User: A glutamate juts from a helix of the Umboniibacter CheW-like protein, beside a run of hydrophobic residues, and a nanobody is modelled against it.

Target: MSFVDHPLLEKPSADIPTLLMSLGEMSVALPTMSVAEIVSGVTIRPVKDGPKWLAGEVRWRERAVPLIDLQYLATEREFDYQDGAPIAVLNSAGGSDHYRFFAIRLQTVPRILRLMAPDLAAVENVTLPGMTMALQIHEQQYWLPDLVEIEQHWIEYVEQLAKR

Starting nanobody: QVQLVESGGGLVQAGGSLRLSCTASGYIFGIVAMAWYRQAPGKERELVAAIYISGSTEYADSVKGRFTISRDNTKNTVSLQMDSLKPEDTAVYYCNAIALNRNSLPLEEFWGQGTQVTVSS

In silico complex, binder last:
């Protein structure tokens, strides 16, 4: 669900509470409704021989949740996250039979801003893997994650494991 | 614990049809693939057909166009429709599942006990 195409953006008169999140060398923005929880101090269980964009698994509310290095997935550039750096657990993209959640690594605790549609300007003619679009917010660029595309990377990975 | 329960095997004349069914029981979220394998006397077990969480399918060359695998995700059931059966299809057919047990890696593999299919000439 894109930030600007979200059904709630079609309703008159509402601002949009937005989480602004640094992934390291890049930043992303999501409406708060796309984020289930920001959690710090999690223990990451590594995945042996997994792809670099898969940081591991974390336990969240009695579930195993894959933790995605979204900066690496998008750019193939590594970032050294501090011990205890937060993660964002994202709401399911829908369409899954099984309440699948995934999480993304963050550099620091997110900021919240309340934005109206005029505060957002799409940046044209730029693309990045795992991203729907880029947005200009107050002289800074943020990417809008494509939650469906990110989930498909996880699905493809587990299918390839099953084929072996 | 996951258990696979197979049904639908039996004796059929060449040119006939059978439909195999397999239901995965127990608490099963995270099935990534379900498949049918077969083993004829004196031969190694071979993949017949597989269906993956994405909906993609795989078939052995010897059964393409004659067999169809399908999955009912609401019932955790996989079926194999076997048409135009030949005596060389005679084998024990085994259901197989691969899952993220309790939604966690590593993947686990489960097998059924098998069902006999016999095709007479």
């Amino acid at each position: 669900m894109s930030f600007v195409d979200h059904p709630l953006l079609e309703k008159p008169s509402a601002d949009i509470p937005t989480l602004l999140m640094s992934l390291g060398e890049m930043s992303v923005a999501l409406p708060t409704m796309s984020v289930a929880e920001i959690v710090s101090g999690v223990t990451i269980r590594p995945v042996k021989d997994g792809p670099k964009w898969l940081a591991g698994e974390v336990r969240w509310r009695e579930r195993a949740v894959p933790l995605i290095d979204l900066q690496y997935l998008a750019t193939e550039r590594e970032f050294d996250y501090q011990d205890g750096a937060p993660i964002a657990v994202l709401n399911s993209a829908g369409g899954s039979d099984h309440y699948r959640f995934f999480a993304i690594r963050l550099q620091t605790v997110p900021r919240i801003l309340r934005l109206m549609a005029p505060d957002l300007a799409a940046v044209e003619n730029v693309t990045l893997p795992g991203m729907t679009m880029a947005l200009q917010i107050h002289e800074q660029q943020y990417w809008l994650p494509d939650l469906v595309e990110i989930e498909q990377h996880w699905i493809e990975y587990v299918e390839q494991l099953a084929k072996r | 614990q996951v258990q696979l329960v197979e049904s639908g095997g039996g004796l059929v004349q060449a040119g006939g049809s059978l439909r195999l069914s397999c239901t995965a029981s127990g608490y099963i979220f995270g099935i990534v693939a379900m498949a049918w394998y077969r083993q004829a006397p004196g031969k190694e077990r071979e993949l017949v057909a597989a269906i993956y969480i994405s909906g993609s399918t795989e078939y052995a060359d010897s059964v393409k166009g004659r067999f169809t695998i399908s999955r009912d995700n609401t019932k955790n059931t996989v079926s194999l429709q076997m048409d135009s059966l030949k005596p060389e299809d005679t084998a024990v057919y085994y259901c197989n599942a691969i899952a993220l047990n309790r939604n966690s890696l590593p993947l686990e593999e489960f097998w059924g006990q098998g069902t006999q299919v016999t095709v007479s000439s």

How do they meet?

Reply: The binder's CDR2 gathers around that glutamate, target Glu159, while CDR3 reaches from the helix to target Arg45 and Glu57. All structures and outcomes here are computed, with no experiment to confirm them. Each design is compared with the baseline, the best so far. Substituted residues are the binder's and their partners the target's, numbered sequentially rather than by an antibody scheme.

User: Ile53 rests against Glu159, and Asn103 grazes Glu57 and Ala64. What do I53Y and N103T do?

Reply: Predicted binding is weaker. Tyr53 leans on Tyr99 instead, Thr103 skims Arg59 and Ala64, and binder Ser104 loses its hydrogen bond to Glu57, which may contribute.

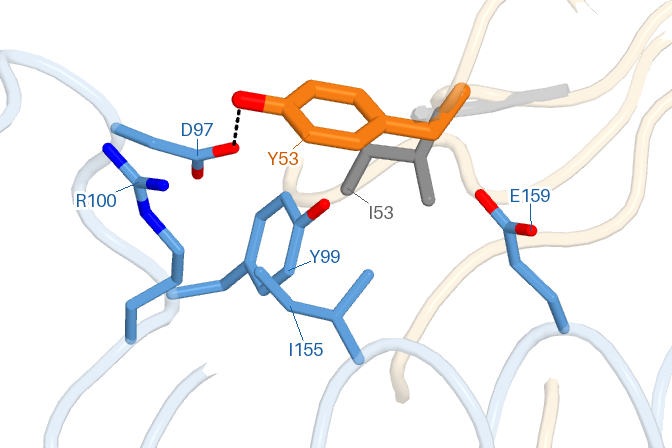
I53Y near target Tyr99 and Glu159, with the old side chain gray, the new one orange and target residues blue. These views use one predicted model apiece and draw its polar contacts as dashes; the description keeps to bonds found in a majority of the models.

User: Tyr52 lies against Glu159 and Lys163. What about Y52R, with N103K at the lightly engaged Asn103?

Reply: This design ranks far worse and cannot be placed reliably. Both substitutions add positive charge, which target Lys163 and Arg59 may repel.

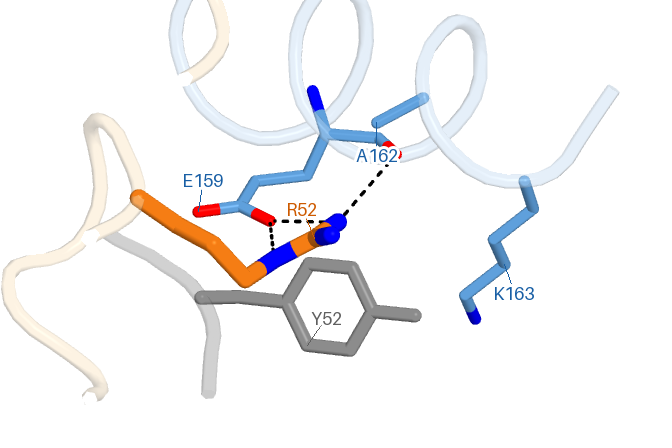
Y52R beside target Glu159, Ala162 and Lys163.

User: And L100Y with L107P? Leu100 brushes Trp154 and Val158, while Leu107 sits on Leu161 and Ala162.

Reply: The pair is predicted to weaken binding greatly. Tyr100 meets Trp154 and binder Arg102 gains a salt bridge to Glu62, but Pro107 hardly reaches Leu161, and binder Ser104 loses its hydrogen bonds. Those losses probably outweigh the gains.

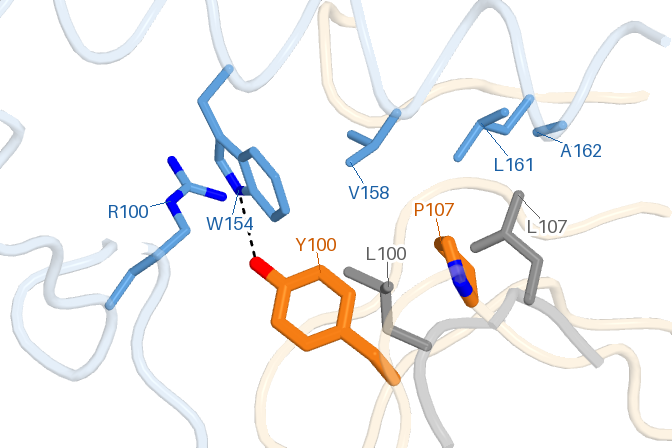
L100Y and L107P with target Trp154, Val158, Leu161 and Ala162.

User: Val32 contacts Val158, Glu159 and Ala162, and Ser104 hydrogen-bonds to Arg45 and Glu57. How do V32L and S104L fare?

Reply: Predicted binding is stronger, and both enter the baseline. Leu32 keeps Val158 and Ala162, Leu104 nestles among Glu57, Ala64, Val65, Pro66 and Trp154, and binder Asn103 gains a hydrogen bond to Arg59. Covering that largely hydrophobic patch plausibly repays the serine's lost bonds, though neither substitution is tested alone.

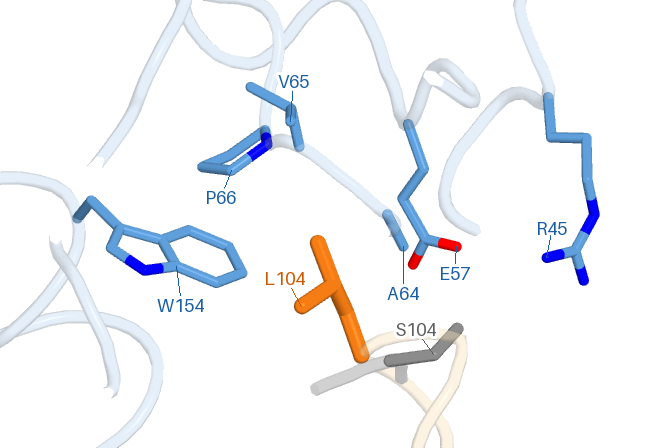
S104L among target Glu57, Ala64, Val65, Pro66 and Trp154.

User: What about I31K and Y52E? Ile31 has no consistent partner, and Tyr52 still meets Glu159 and Lys163.

Reply: The design is expected to be a much weaker binder, with no dependable pose. Glutamate may sacrifice the ring's packing while repelling Glu159.

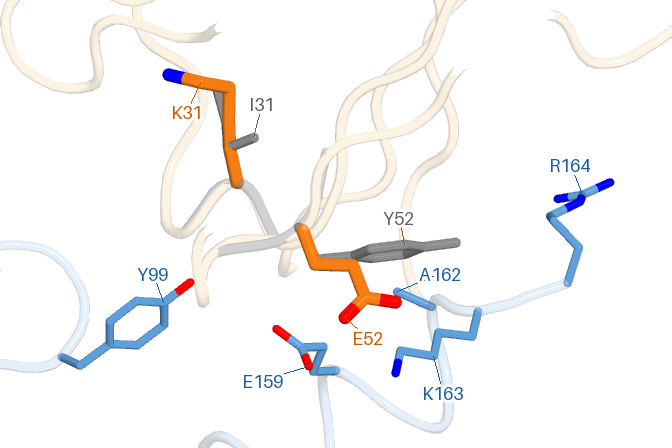
Y52E and I31K overlaid on the baseline pose, near target Tyr99, Glu159 and Lys163.

User: Suppose that same Y52E accompanies F29T, where Phe29 currently lacks a steady contact?

Reply: Again predicted binding is far weaker and the placement uncertain. Suspicion falls on the shared Y52E, although its companions could also hurt.

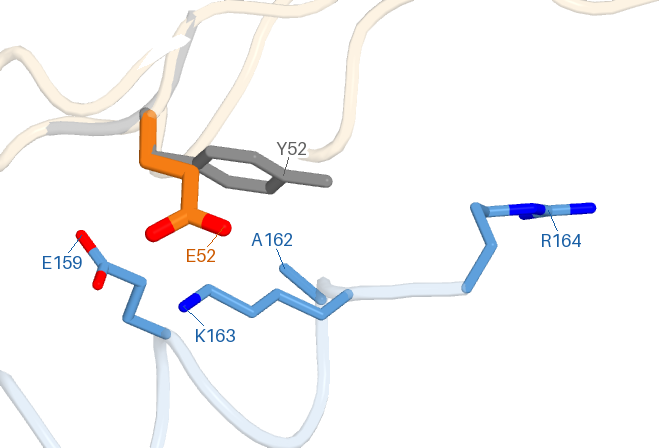
Y52E overlaid on the baseline pose, beside target Glu159 and Lys163.

User: Ile53 touches Tyr99 and Glu159, and Leu104 covers the patch around Pro66. What follows from I53L and L104G?

Reply: Predicted binding is about unchanged, so the baseline stays. Gly104 makes only glancing contact, while Leu53 meets Ile155 and its backbone hydrogen-bonds to Glu159. Binder Arg102 also gains a backbone bond to Ala64. Such gains may offset the missing leucine.

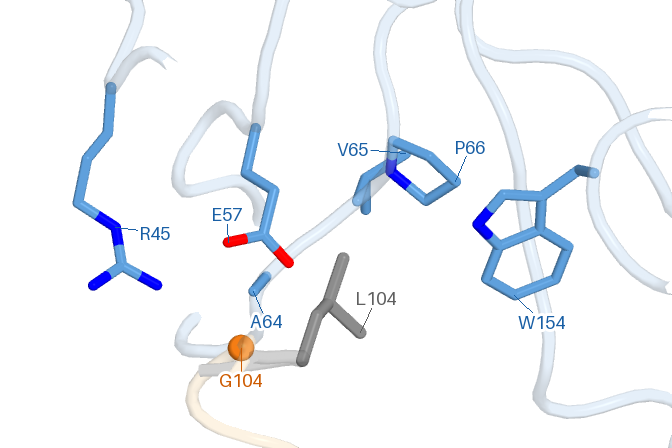
L104G with target Glu57, Ala64, Pro66 and Trp154.

User: Ser54 hydrogen-bonds to Glu159 through both backbone and side chain. What if S54P joins I53F, next to Tyr99 and Glu159?

Reply: That ranks far worse, leaving no trustworthy pose. Proline has neither a backbone NH nor a hydroxyl, so it probably disrupts the hold on Glu159.

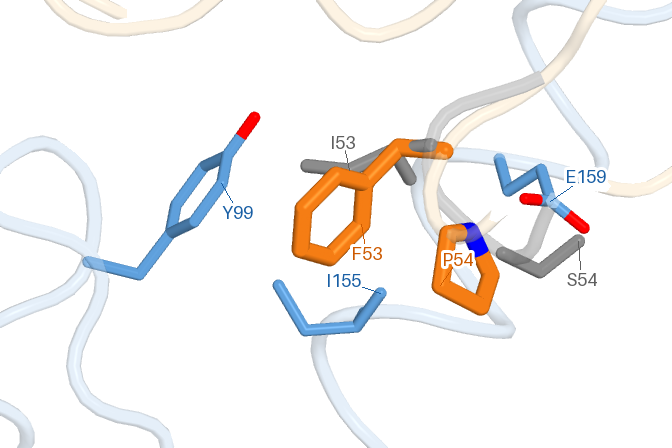
I53F and S54P overlaid on the baseline pose, near target Tyr99, Ile155 and Glu159.

User: How about F29W at the unengaged Phe29, with L104Y at the leucine on the Pro66 patch?

Reply: These are predicted to weaken binding sharply. Tyrosine may be too bulky there, but the pose is too uncertain to show a cause.

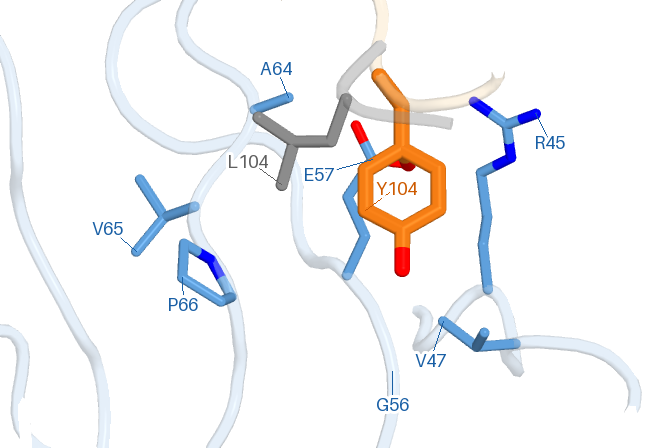
L104Y near target Glu57, Ala64, Val65 and Pro66.

User: Arg102 sits near the similarly charged Arg59. What does R102L do alongside Y52I, which replaces the ring against Glu159 and Lys163?

Reply: A much weaker binder is expected, and no reliable pose emerges. Any relief of repulsion seems insufficient, perhaps because branched isoleucine cannot replace a flat ring.

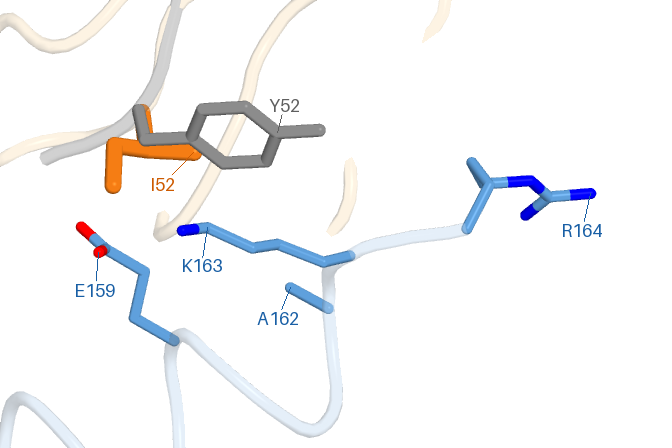
Y52I overlaid on the baseline pose, beside target Glu159 and Lys163.

User: Leu32 contacts Val158 and Ala162, while Ser56 just brushes Glu159 and Lys163. And L32V with S56K?

Reply: The design ranks better and becomes the baseline. Restored Val32 regains Glu159, Lys56 grazes it, and the backbone of binder Arg102 hydrogen-bonds to Arg59. Valine may fit the helix better, or lysine may attract the glutamate, though no salt bridge appears.

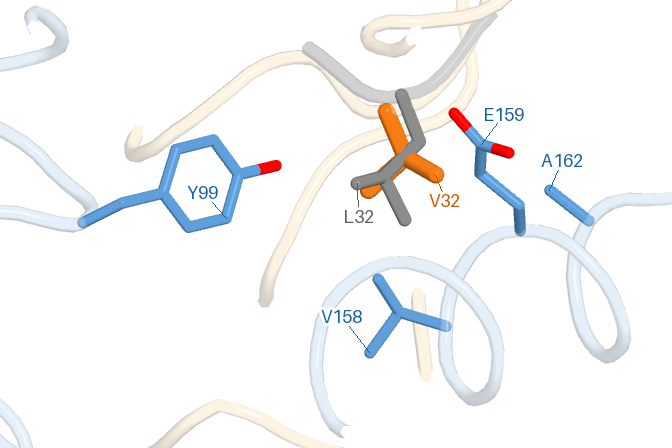
L32V against target Val158, Glu159 and Ala162.

User: What about Y52N and L104P, changing the contacts with Glu159 and Lys163 and with the Pro66 patch?

Reply: Predicted binding is far weaker, without a settled pose. Asparagine offers less packing surface, and proline may distort CDR3; either could be responsible.

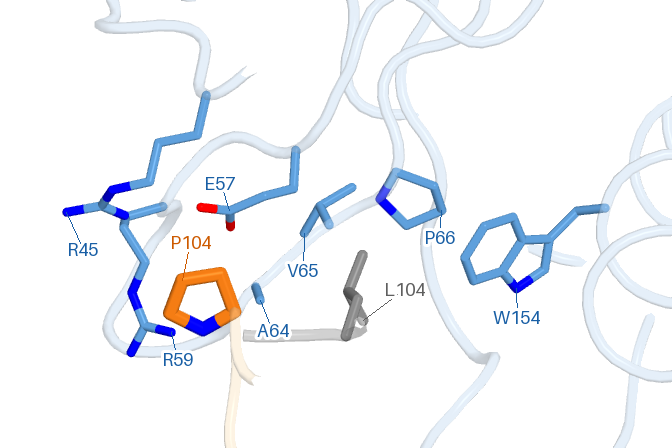
L104P overlaid on the baseline pose, near target Glu57, Pro66 and Trp154.

User: Thr57 has no regular partner, and Asn103 hydrogen-bonds to Arg59. What do T57I and N103T bring?

Reply: The ranking is essentially level, and neither is kept. Ile57 stays unengaged, while Thr103 bonds to Arg45 through backbone and side chain, apparently an even trade.

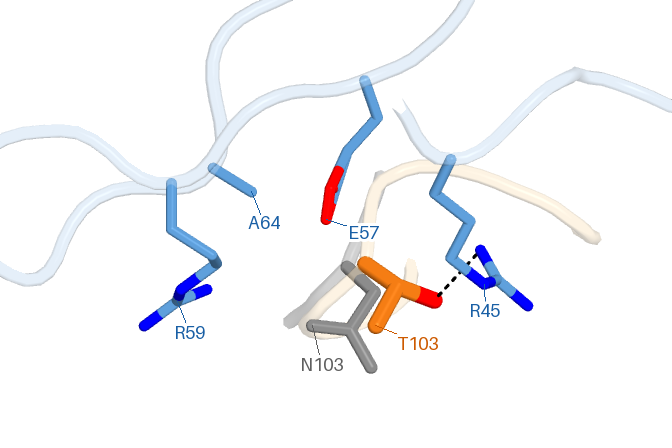
N103T with target Arg45, Glu57 and Arg59.

User: And V32F with S54H? Val32 lies against Val158, Glu159 and Ala162, and Ser54 bonds to Glu159.

Reply: This design is expected to bind much more weakly, and its placement is unresolved. Both larger side chains could crowd the helix.

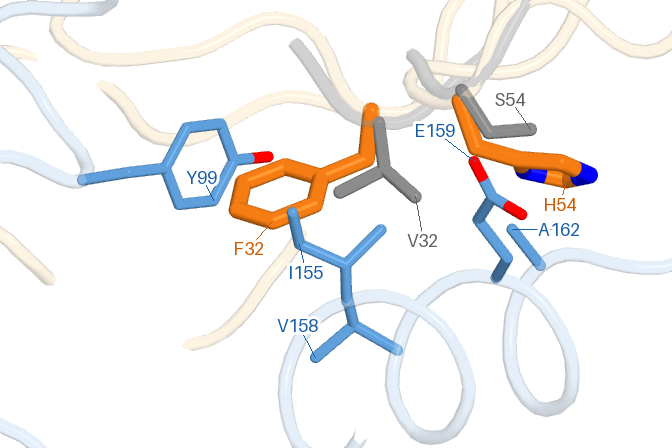
V32F and S54H overlaid on the baseline pose, near target Val158, Glu159 and Ala162.

User: Phe29 now rests on His98, while Ile53 touches Tyr99 and Glu159, bonding to the latter through its backbone. What about F29N and I53Y?

Reply: Together they are predicted to strengthen binding, and both are carried forward. Asn29 hydrogen-bonds to His98. Tyr53 keeps the backbone bond, lies against Tyr99 and Ile155, and hydrogen-bonds to the backbone of Gly95 and Ser96. Its ring and hydroxyl seem suited to this spot, but I53Y ranks worse alongside N103T in the starting nanobody, so any benefit may depend on context or come from F29N.

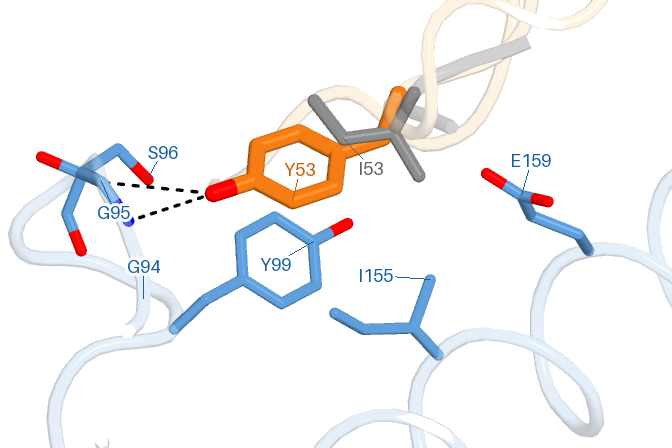
I53Y among target Gly95, Ser96, Tyr99, Ile155 and Glu159.

User: With Tyr52 still on Glu159 and Lys163, and Leu104 on the Pro66 patch, how do Y52T and L104Y fare?

Reply: They rank far worse. Thr52 hydrogen-bonds to Glu159, and Tyr104 bonds to Glu57, Ala64 and His98 while retaining some packing. However, position 52 loses Lys163, and binder Tyr27 and Asn29 lose their contacts with His98. The new bonds may come at the cost of a shifted CDR1.

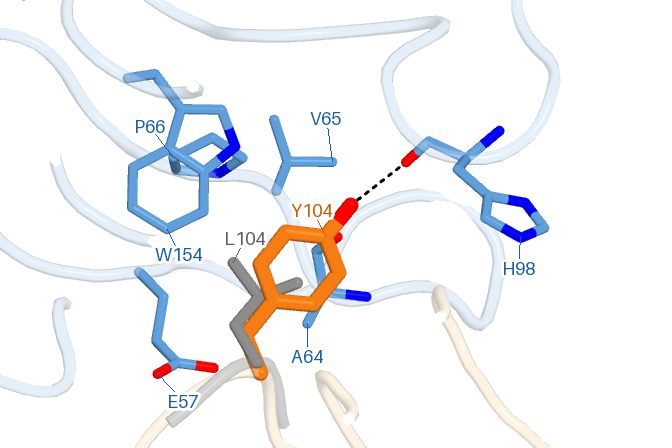
L104Y with target Glu57, Ala64, Pro66, His98 and Trp154.

User: Which design is best overall?

Reply: The one carrying F29N, I53Y, S56K and S104L. It ranks far better than the start, and its interface is predicted with confidence.

Its sequence: QVQLVESGGGLVQAGGSLRLSCTASGYINGIVAMAWYRQAPGKERELVAAIYYSGKTEYADSVKGRFTISRDNTKNTVSLQMDSLKPEDTAVYYCNAIALNRNLLPLEEFWGQGTQVTVSS

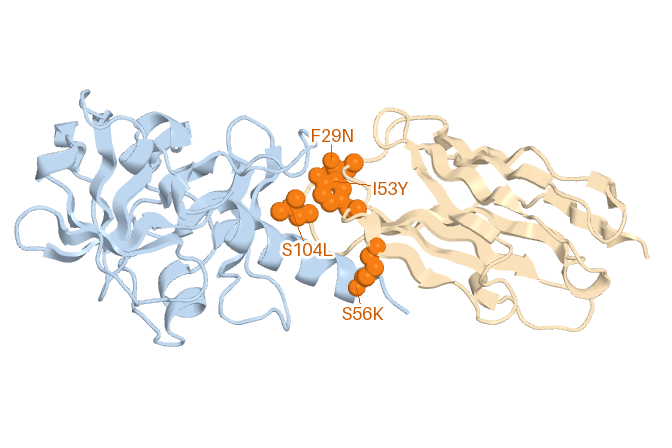
The final complex, with the target pale blue, the binder pale orange and side chains that differ from the start as orange spheres.

User: What does this target want from a binder?

Reply: The predictions favor a close fit around target Glu159: compact valine at binder position 32, tyrosine at 52 and hydrogen-bonding serine at 54. Toward the target loop from Gly95 to Tyr99, they favor binder Tyr53 together with polar Asn29. In CDR3, leucines at 104, 105 and 107 cover hydrophobic surface around target Pro66, Trp154 and Leu161, although glycine at 104 is tolerated alongside I53L.

They argue against replacing binder Tyr52, since every design that does so ranks far worse. They also disfavor designs with proline at 54, 104 or 107, tyrosine at 104, or bulky rings at 32 and 54. Because the substitutions come in pairs, the recurring patterns deserve the most trust.